# Fitting a nanobody to the helical face of a monooxygenase

This site on an antibiotic biosynthesis monooxygenase from Actinomycetes poses a mixed chemical problem. One helix displays a bulky tryptophan between two positively charged arginines, so a binder has to accommodate an aromatic ring and charged groups within a few turns.

Target sequence: MTVIYRVDKFVVPEQARDQFWTNVRWTHSVLRSQPGFLDDVLLEKQSGPGRFNIVTIVRWSSTDDLTAAGTAVEKAHHAAAFQPAEFFRSAGIEADLGNYIAAQP

Starting nanobody: QVQLQESGGGLVQAGGSLRLSCAASGTTFSIDDAGWYRQAPGKEREFVATILDDDVTPYADSVKGRFTISRDNAKNTVYLQMNSLKPEDTAVYYCAVYIKALDRRTYWGQGTQVTVSS

Folding the sequences together gives this model.
């Protein structure tokens, strides 16, 4: 099976960091409960000139499992009246989202 | 081997209260995050409440003000206090716990039935 890497990159302003991490930890608690979840890694930039200061990575056993997990997160967010796009906009958070596979150069 | 045992469910009249418990056994490691989900007949399982390792507690809007999630880390136990119960709260309730130190996986209980009569 081809492992799928969901890689989310963020620019998170300092004043939004605590609330951002709270929402990420909650979202990842839902992801960890889903079929096909392999592991997750939550990263803060230690150094370097790149503009993203937070990166989250989740590995999935299949694209179908990733898609189903996304639906489960959307349901949990909706049930709690949490709107991630609105939160990002109001907090000044930028996001770059993508699904990747291991390269074989 | 980690095992979760839910208890505290049952039949209750509308307006009543129940307290669900979810005790983790088979490990000495502390619970990091925990949550409750429920599944009514013919419906998909839905999020009810989470307690994070810093005790932040997101709730589904349908239960805010009526349900309280809590935990006792000394007993490795998670609770859901359910007040002002409604017939639409009828479901099987499942607990889920995440133990980072063990194997970074979420464990699920077998579920406990809650039935709220009108």
């Amino acid at each position: 099976m081809t492992v799928i890497y969901r890689v989310d990159k963020f620019v998170v302003p300092e004043q939004a960091r605590d609330q951002f991490w709270t929402n990420v930890r909650w979202t990842h608690s839902v992801l960890r409960s889903q079929p096909g979840f392999l592991d997750d890694v939550l990263l803060e930039k230690q150094s370097g000139p790149g503009r993203f200061n937070i990166v989250t990575i989740v590995r999935w056993s299949s694209t179908d499992d990733l898609t189903a997990a996304g639906t489960a997160v959307e349901k949990a967010h909706h049930a709690a009246a949490f709107q991630p796009a609105e939160f990002f906009r109001s907090a000044g958070i930028e996001a770059d989202l993508g699904n990747y596979i291991a390269a074989q150069p | 081997q980690v095992q979760l045992q839910e208890s505290g469910g049952g039949l209750v009249q509308a307006g009543g209260s129940l307290r669900l418990s979810c005790a983790a056994s088979g490990t000495t490691f502390s619970i990091d995050d925990a949550g409750w989900y429920r599944q009514a007949p013919g419906k998909e399982r839905e999020f009810v409440a989470t307690i994070l390792d810093d005790d932040v507690t997101p709730y589904a809007d349908s239960v805010k003000g009526r349900f309280t999630i809590s935990r006792d880390n000394a007993k490795n136990t998670v609770y859901l206090q359910m007040n002002s119960l409604k017939p639409e709260d009828t479901a099987v309730y499942y607990c889920a716990v995440y133990i980072k130190a063990l194997d970074r996986r979420t464990y699920w209980g077998q579920g406990t039935q809650v039935t709220v009569s009108s």

All structures and binding effects here are computed, and none is measured. Numbering runs sequentially along each chain, without an antibody scheme. Each design modifies the best so far, the incumbent, and its substitutions carry forward only if it takes that place.

## Around the target's arginines

Is predicted binding worse or better with Y98R?

Result: Far worse. The binder's Tyr98, in CDR3, rests against target Arg32. Arginine there leaves no reliable binding pose, possibly because an aromatic surface gives way to a repelling charge.

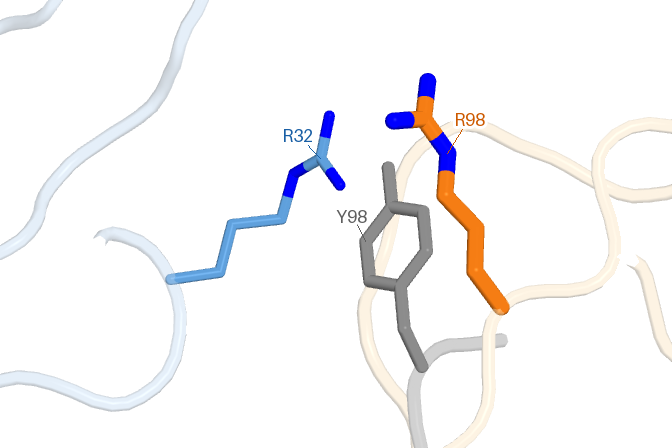
Y98R beside target Arg32, with the old side chain gray, the new one orange and target residues blue. These views use one predicted model apiece and draw its polar contacts as dashes; the text counts only contacts that most of the models share.

How does Y98E affect complex formation?

Result: It is predicted to be strongly disfavoured. Glutamate could in principle pair with target Arg32, yet no convincing complex emerges. With both charges failing, the tyrosine ring is probably what matters.

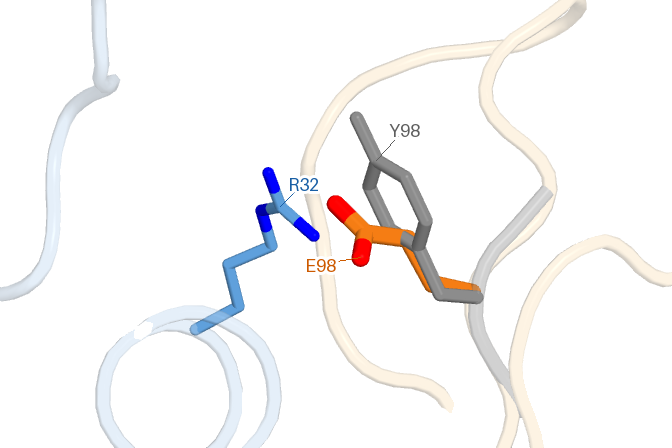
Y98E laid onto the earlier pose, beside target Arg32.

What's the binding outcome of D54S+R104V?

Result: A large predicted reduction. Binder Asp54 forms a salt bridge with target Arg25, while Arg104 only grazes target Phe37 and Asp40. The variant has no dependable pose. Losing the bridge is a plausible cause, but the substitutions cannot be separated.

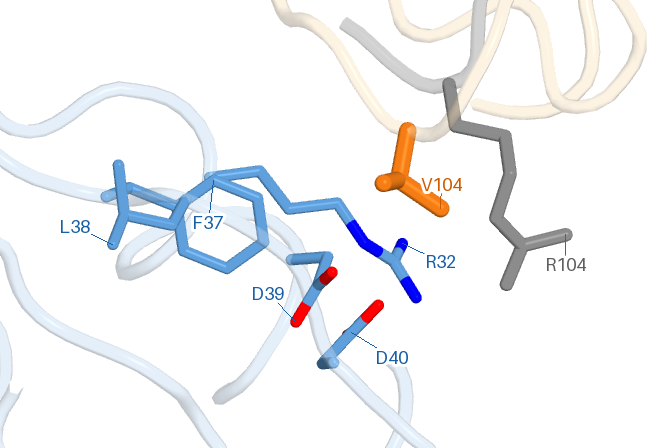
R104V laid onto the earlier pose, with target Arg32, Phe37, Leu38, Asp39 and Asp40.

## The tryptophan patch and CDR3

How does L52E compare with the incumbent?

Result: It probably underperforms by a wide margin. Binder Leu52, in CDR2, lies against target Arg25 and Trp26. With glutamate the pose becomes uncertain, suggesting that nonpolar packing is worth more here than another negative charge.

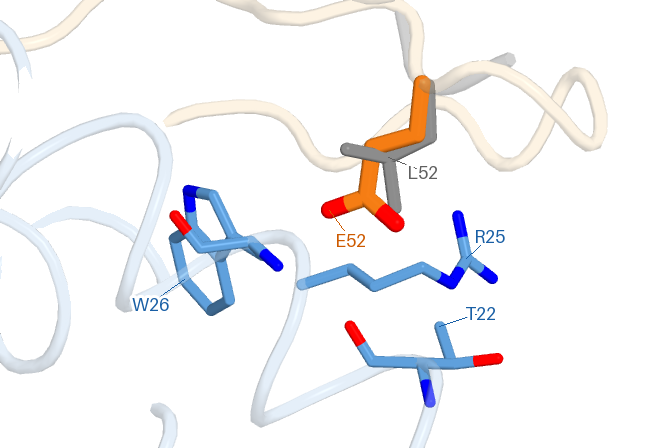
L52E laid onto the earlier pose, with target Thr22, Arg25 and Trp26.

Does A101R outperform the incumbent?

Result: No, predicted binding is on par. Neither alanine nor arginine at this CDR3 position keeps a lasting contact with the target, and the incumbent stays.

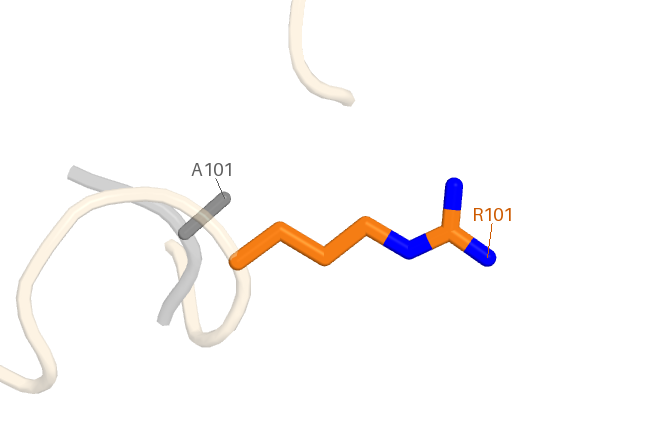
A101R, with no target residue close enough to draw.

Is predicted binding worse or better with P58D?

Result: Much worse. Binder Pro58 sits against target Trp26, and with aspartate the nanobody cannot be placed reliably. A short, charged side chain is probably a poor neighbour for that ring.

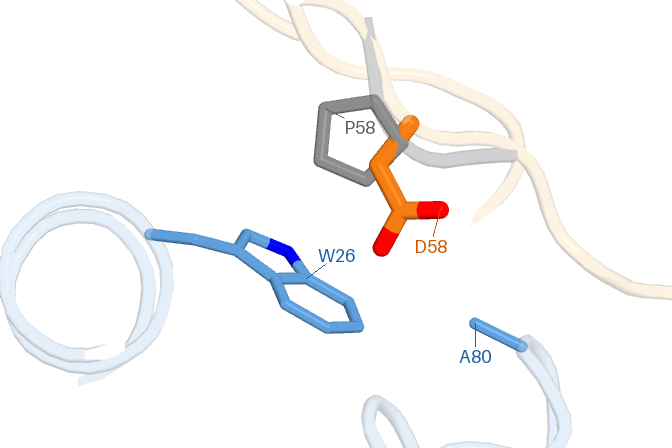
P58D laid onto the earlier pose, with target Trp26 and Ala80.

What does L52F do to complex formation?

Result: It is predicted to be strongly disfavoured. Phenylalanine is also hydrophobic, but leucine's fit against target Arg25 and Trp26 gives way to an uncertain pose. Size and shape appear to count too.

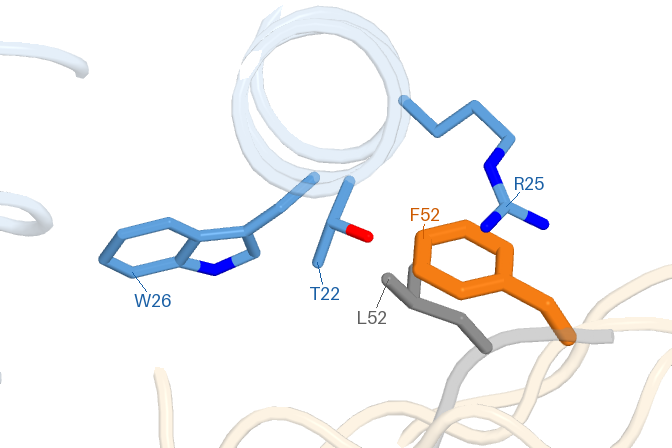
L52F with target Thr22, Arg25 and Trp26.

What's the binding outcome of Y98D+T106K?

Result: A steep predicted drop. Binder Tyr98 and Thr106 both touch target Arg32, and Thr106 also meets target Ser33. No trustworthy pose remains, which could reflect the missing ring, a lysine near the arginine, or both.

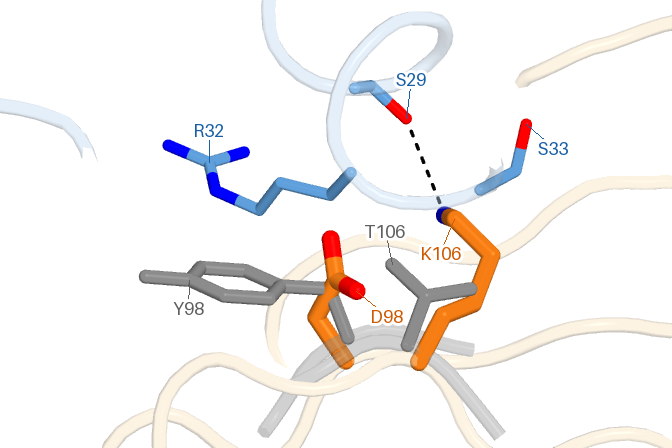
Y98D+T106K with target Ser29, Arg32 and Ser33.

How does P58K+A101S compare with the incumbent?

Result: It probably outperforms it, and becomes the new incumbent. Binder Lys58 keeps proline's contact with target Trp26 and adds a hydrogen bond to target Asn23. Its long hydrocarbon stem and polar tip seem suited to both jobs. Position 101 still has no stable contact, so lysine is the likelier contributor, though neither change is tested alone.

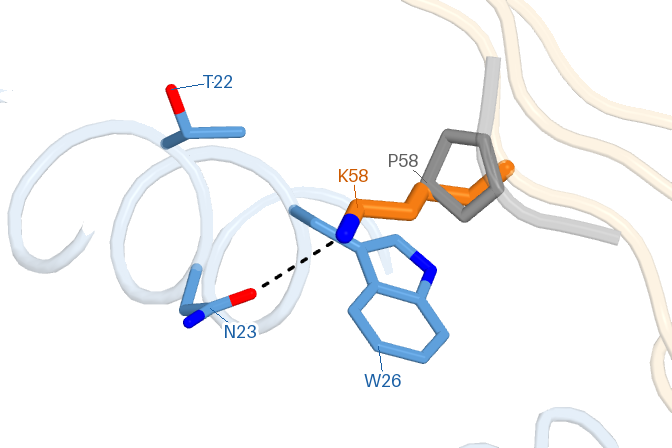
P58K with target Thr22, Asn23 and Trp26.

## The loops along the helix

Does D53T+T106Y outperform the incumbent?

Result: No, it is predicted to fall far short. Binder Asp53 bridges to target Arg25, whereas threonine finds no steady partner. Tyr106 lies against target Arg32 and Ser33 but lacks Thr106's hydrogen bond to the Arg32 backbone. Either loss could be responsible.

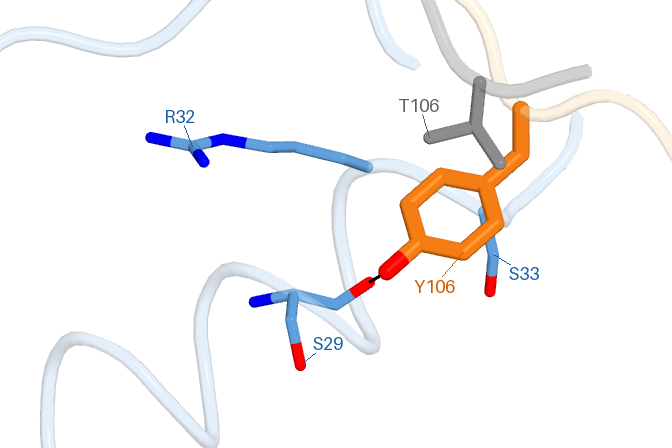
T106Y with target Ser29, Arg32 and Ser33.

Is predicted binding worse or better with L52G+T106I?

Result: Far worse. Glycine removes the side chain covering target Arg25 and Trp26, while isoleucine replaces a threonine that hydrogen-bonds to the target's Arg32 backbone. No credible pose is found, and the blame cannot be divided.

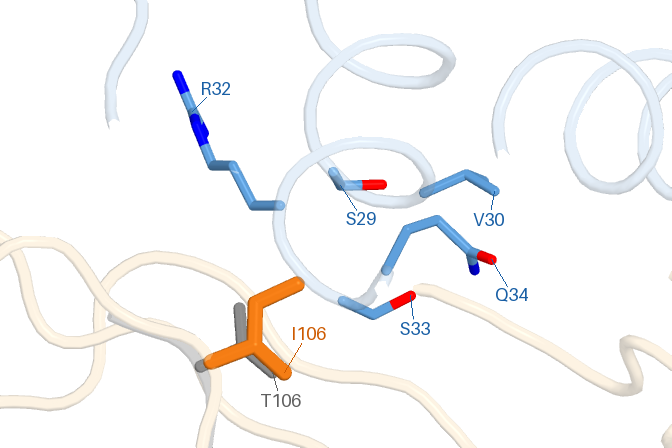
T106I laid onto the earlier pose, with target Ser29, Val30, Arg32, Ser33 and Gln34.

How does R104K affect complex formation?

Result: It is predicted to be essentially unaffected. In this incumbent, Arg104 makes a salt bridge with target Asp40 and a hydrogen bond to its backbone. Lysine merely brushes target Phe37, while binder Asp33 gains contact with target Ser29. The Asp40 interactions look dispensable, but the incumbent stays.

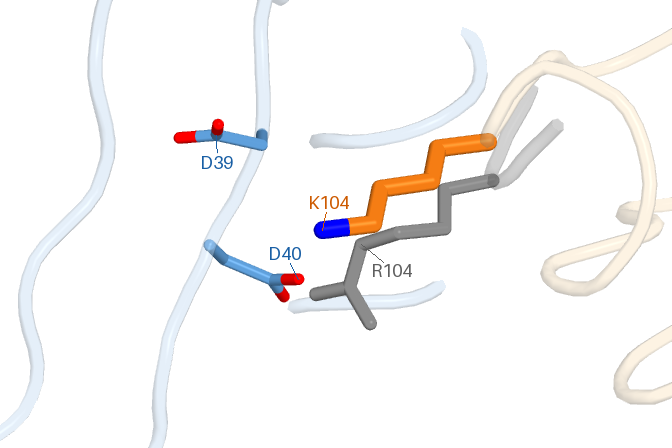
R104K with target Asp39 and Asp40.

What's the binding outcome of L52I?

Result: A large predicted reduction. Isoleucine keeps contact with target Arg25 but loses Trp26. Binder Asp54 also loses its bridge to Arg25, and Thr106 its contact with target Ser33. New contacts, from binder Asp33 to Arg25 and binder Val56 to target Thr22, apparently do not compensate. Branching closer to the backbone may unsettle the whole fit.

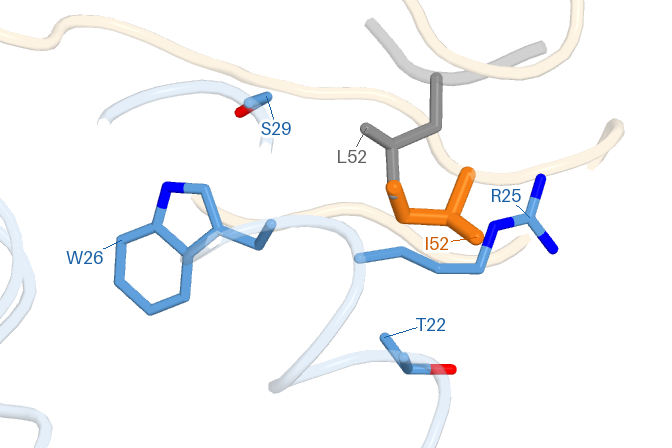
L52I with target Thr22, Arg25, Trp26 and Ser29.

How does T106S compare with the incumbent?

Result: It probably outperforms it, and is carried forward. Serine still touches target Ser33 but lacks threonine's hydrogen bond to the Arg32 backbone in this model. The contacts do not explain the gain.

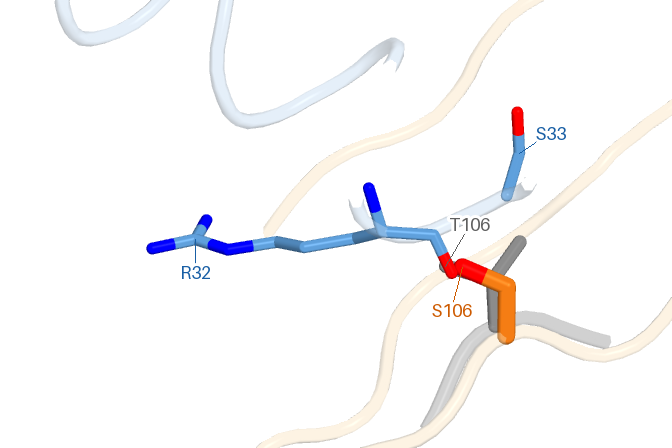
T106S with target Arg32 and Ser33.

## The helix centre and the interface rim

Does D33L outperform the incumbent?

Result: No, predicted binding is far weaker. Binder Asp33, in CDR1, forms a salt bridge with target Arg32, whereas leucine leans on target Ser29. That nonpolar contact seems a poor exchange for a charge pair.

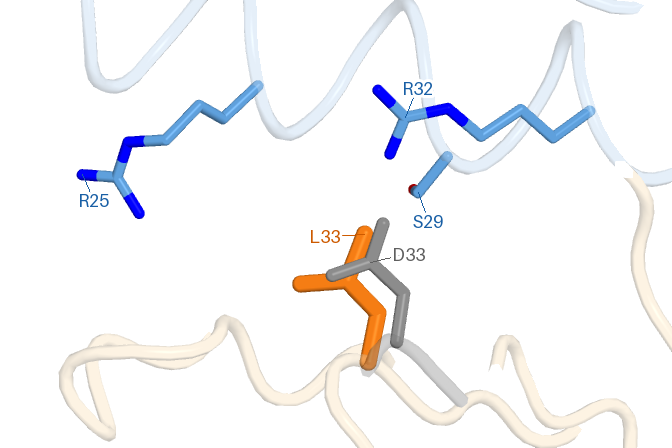
D33L with target Arg25, Ser29 and Arg32.

Is predicted binding worse or better with T50I+Y59V?

Result: Much worse. Binder Ile50 retains threonine's contact with target Trp26 and also reaches Ser29, while position 59 only skims target Ala80 before and after. These contacts offer no clear explanation, and either substitution may be at fault.

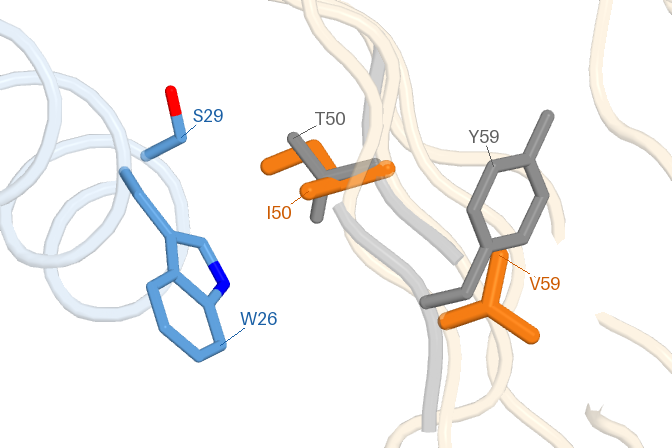
T50I+Y59V with target Trp26 and Ser29.

What does S101R do to complex formation?

Result: It is predicted to be favoured, and this design becomes the incumbent. Neither residue at 101 holds a steady target contact, although binder Ser106 now rests against target Arg32. The benefit may be indirect or depend on context, since arginine only matches alanine in the starting design.

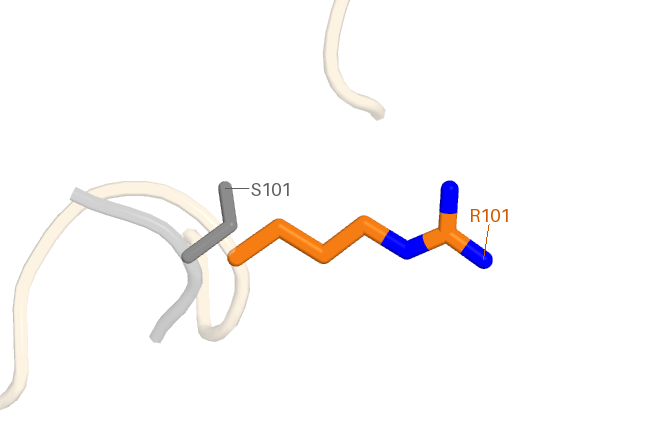
S101R, with no target residue close enough to draw.

## What this target wants

The best design overall is P58K+S101R+T106S in order of position, with Arg101 replacing the original alanine by way of serine. It is predicted to bind far better than the start, with a confidently modelled interface.

Final sequence: QVQLQESGGGLVQAGGSLRLSCAASGTTFSIDDAGWYRQAPGKEREFVATILDDDVTKYADSVKGRFTISRDNAKNTVYLQMNSLKPEDTAVYYCAVYIKRLDRRSYWGQGTQVTVSS

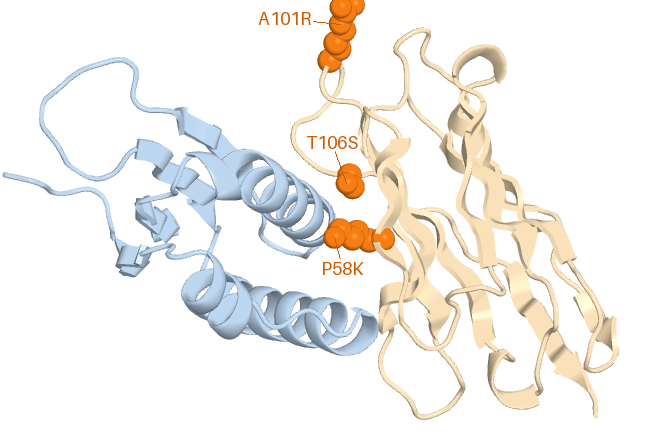
The final complex, with the target pale blue, the binder pale orange and side chains that differ from the start as orange spheres.

The predictions favour close packing around target Trp26, supplied by binder Phe47, Thr50, Leu52 and Lys58, whose tip also reaches target Asn23. They favour acidic partners for the flanking arginines, with binder Asp53 and Asp54 at target Arg25 and binder Asp33 at target Arg32. Beside Arg32, they prefer an aromatic Tyr98 and a small, polar Ser106. Position 104 accepts arginine or lysine, and Arg101 helps in the final context.

The changes to avoid, on these predictions, are putting a charge at 98 or aspartate at 58, removing Asp33, and replacing Leu52, even with its isomer. Designs that remove Asp53 or Asp54, or enlarge residue 106, also fare poorly, though each carries a second substitution.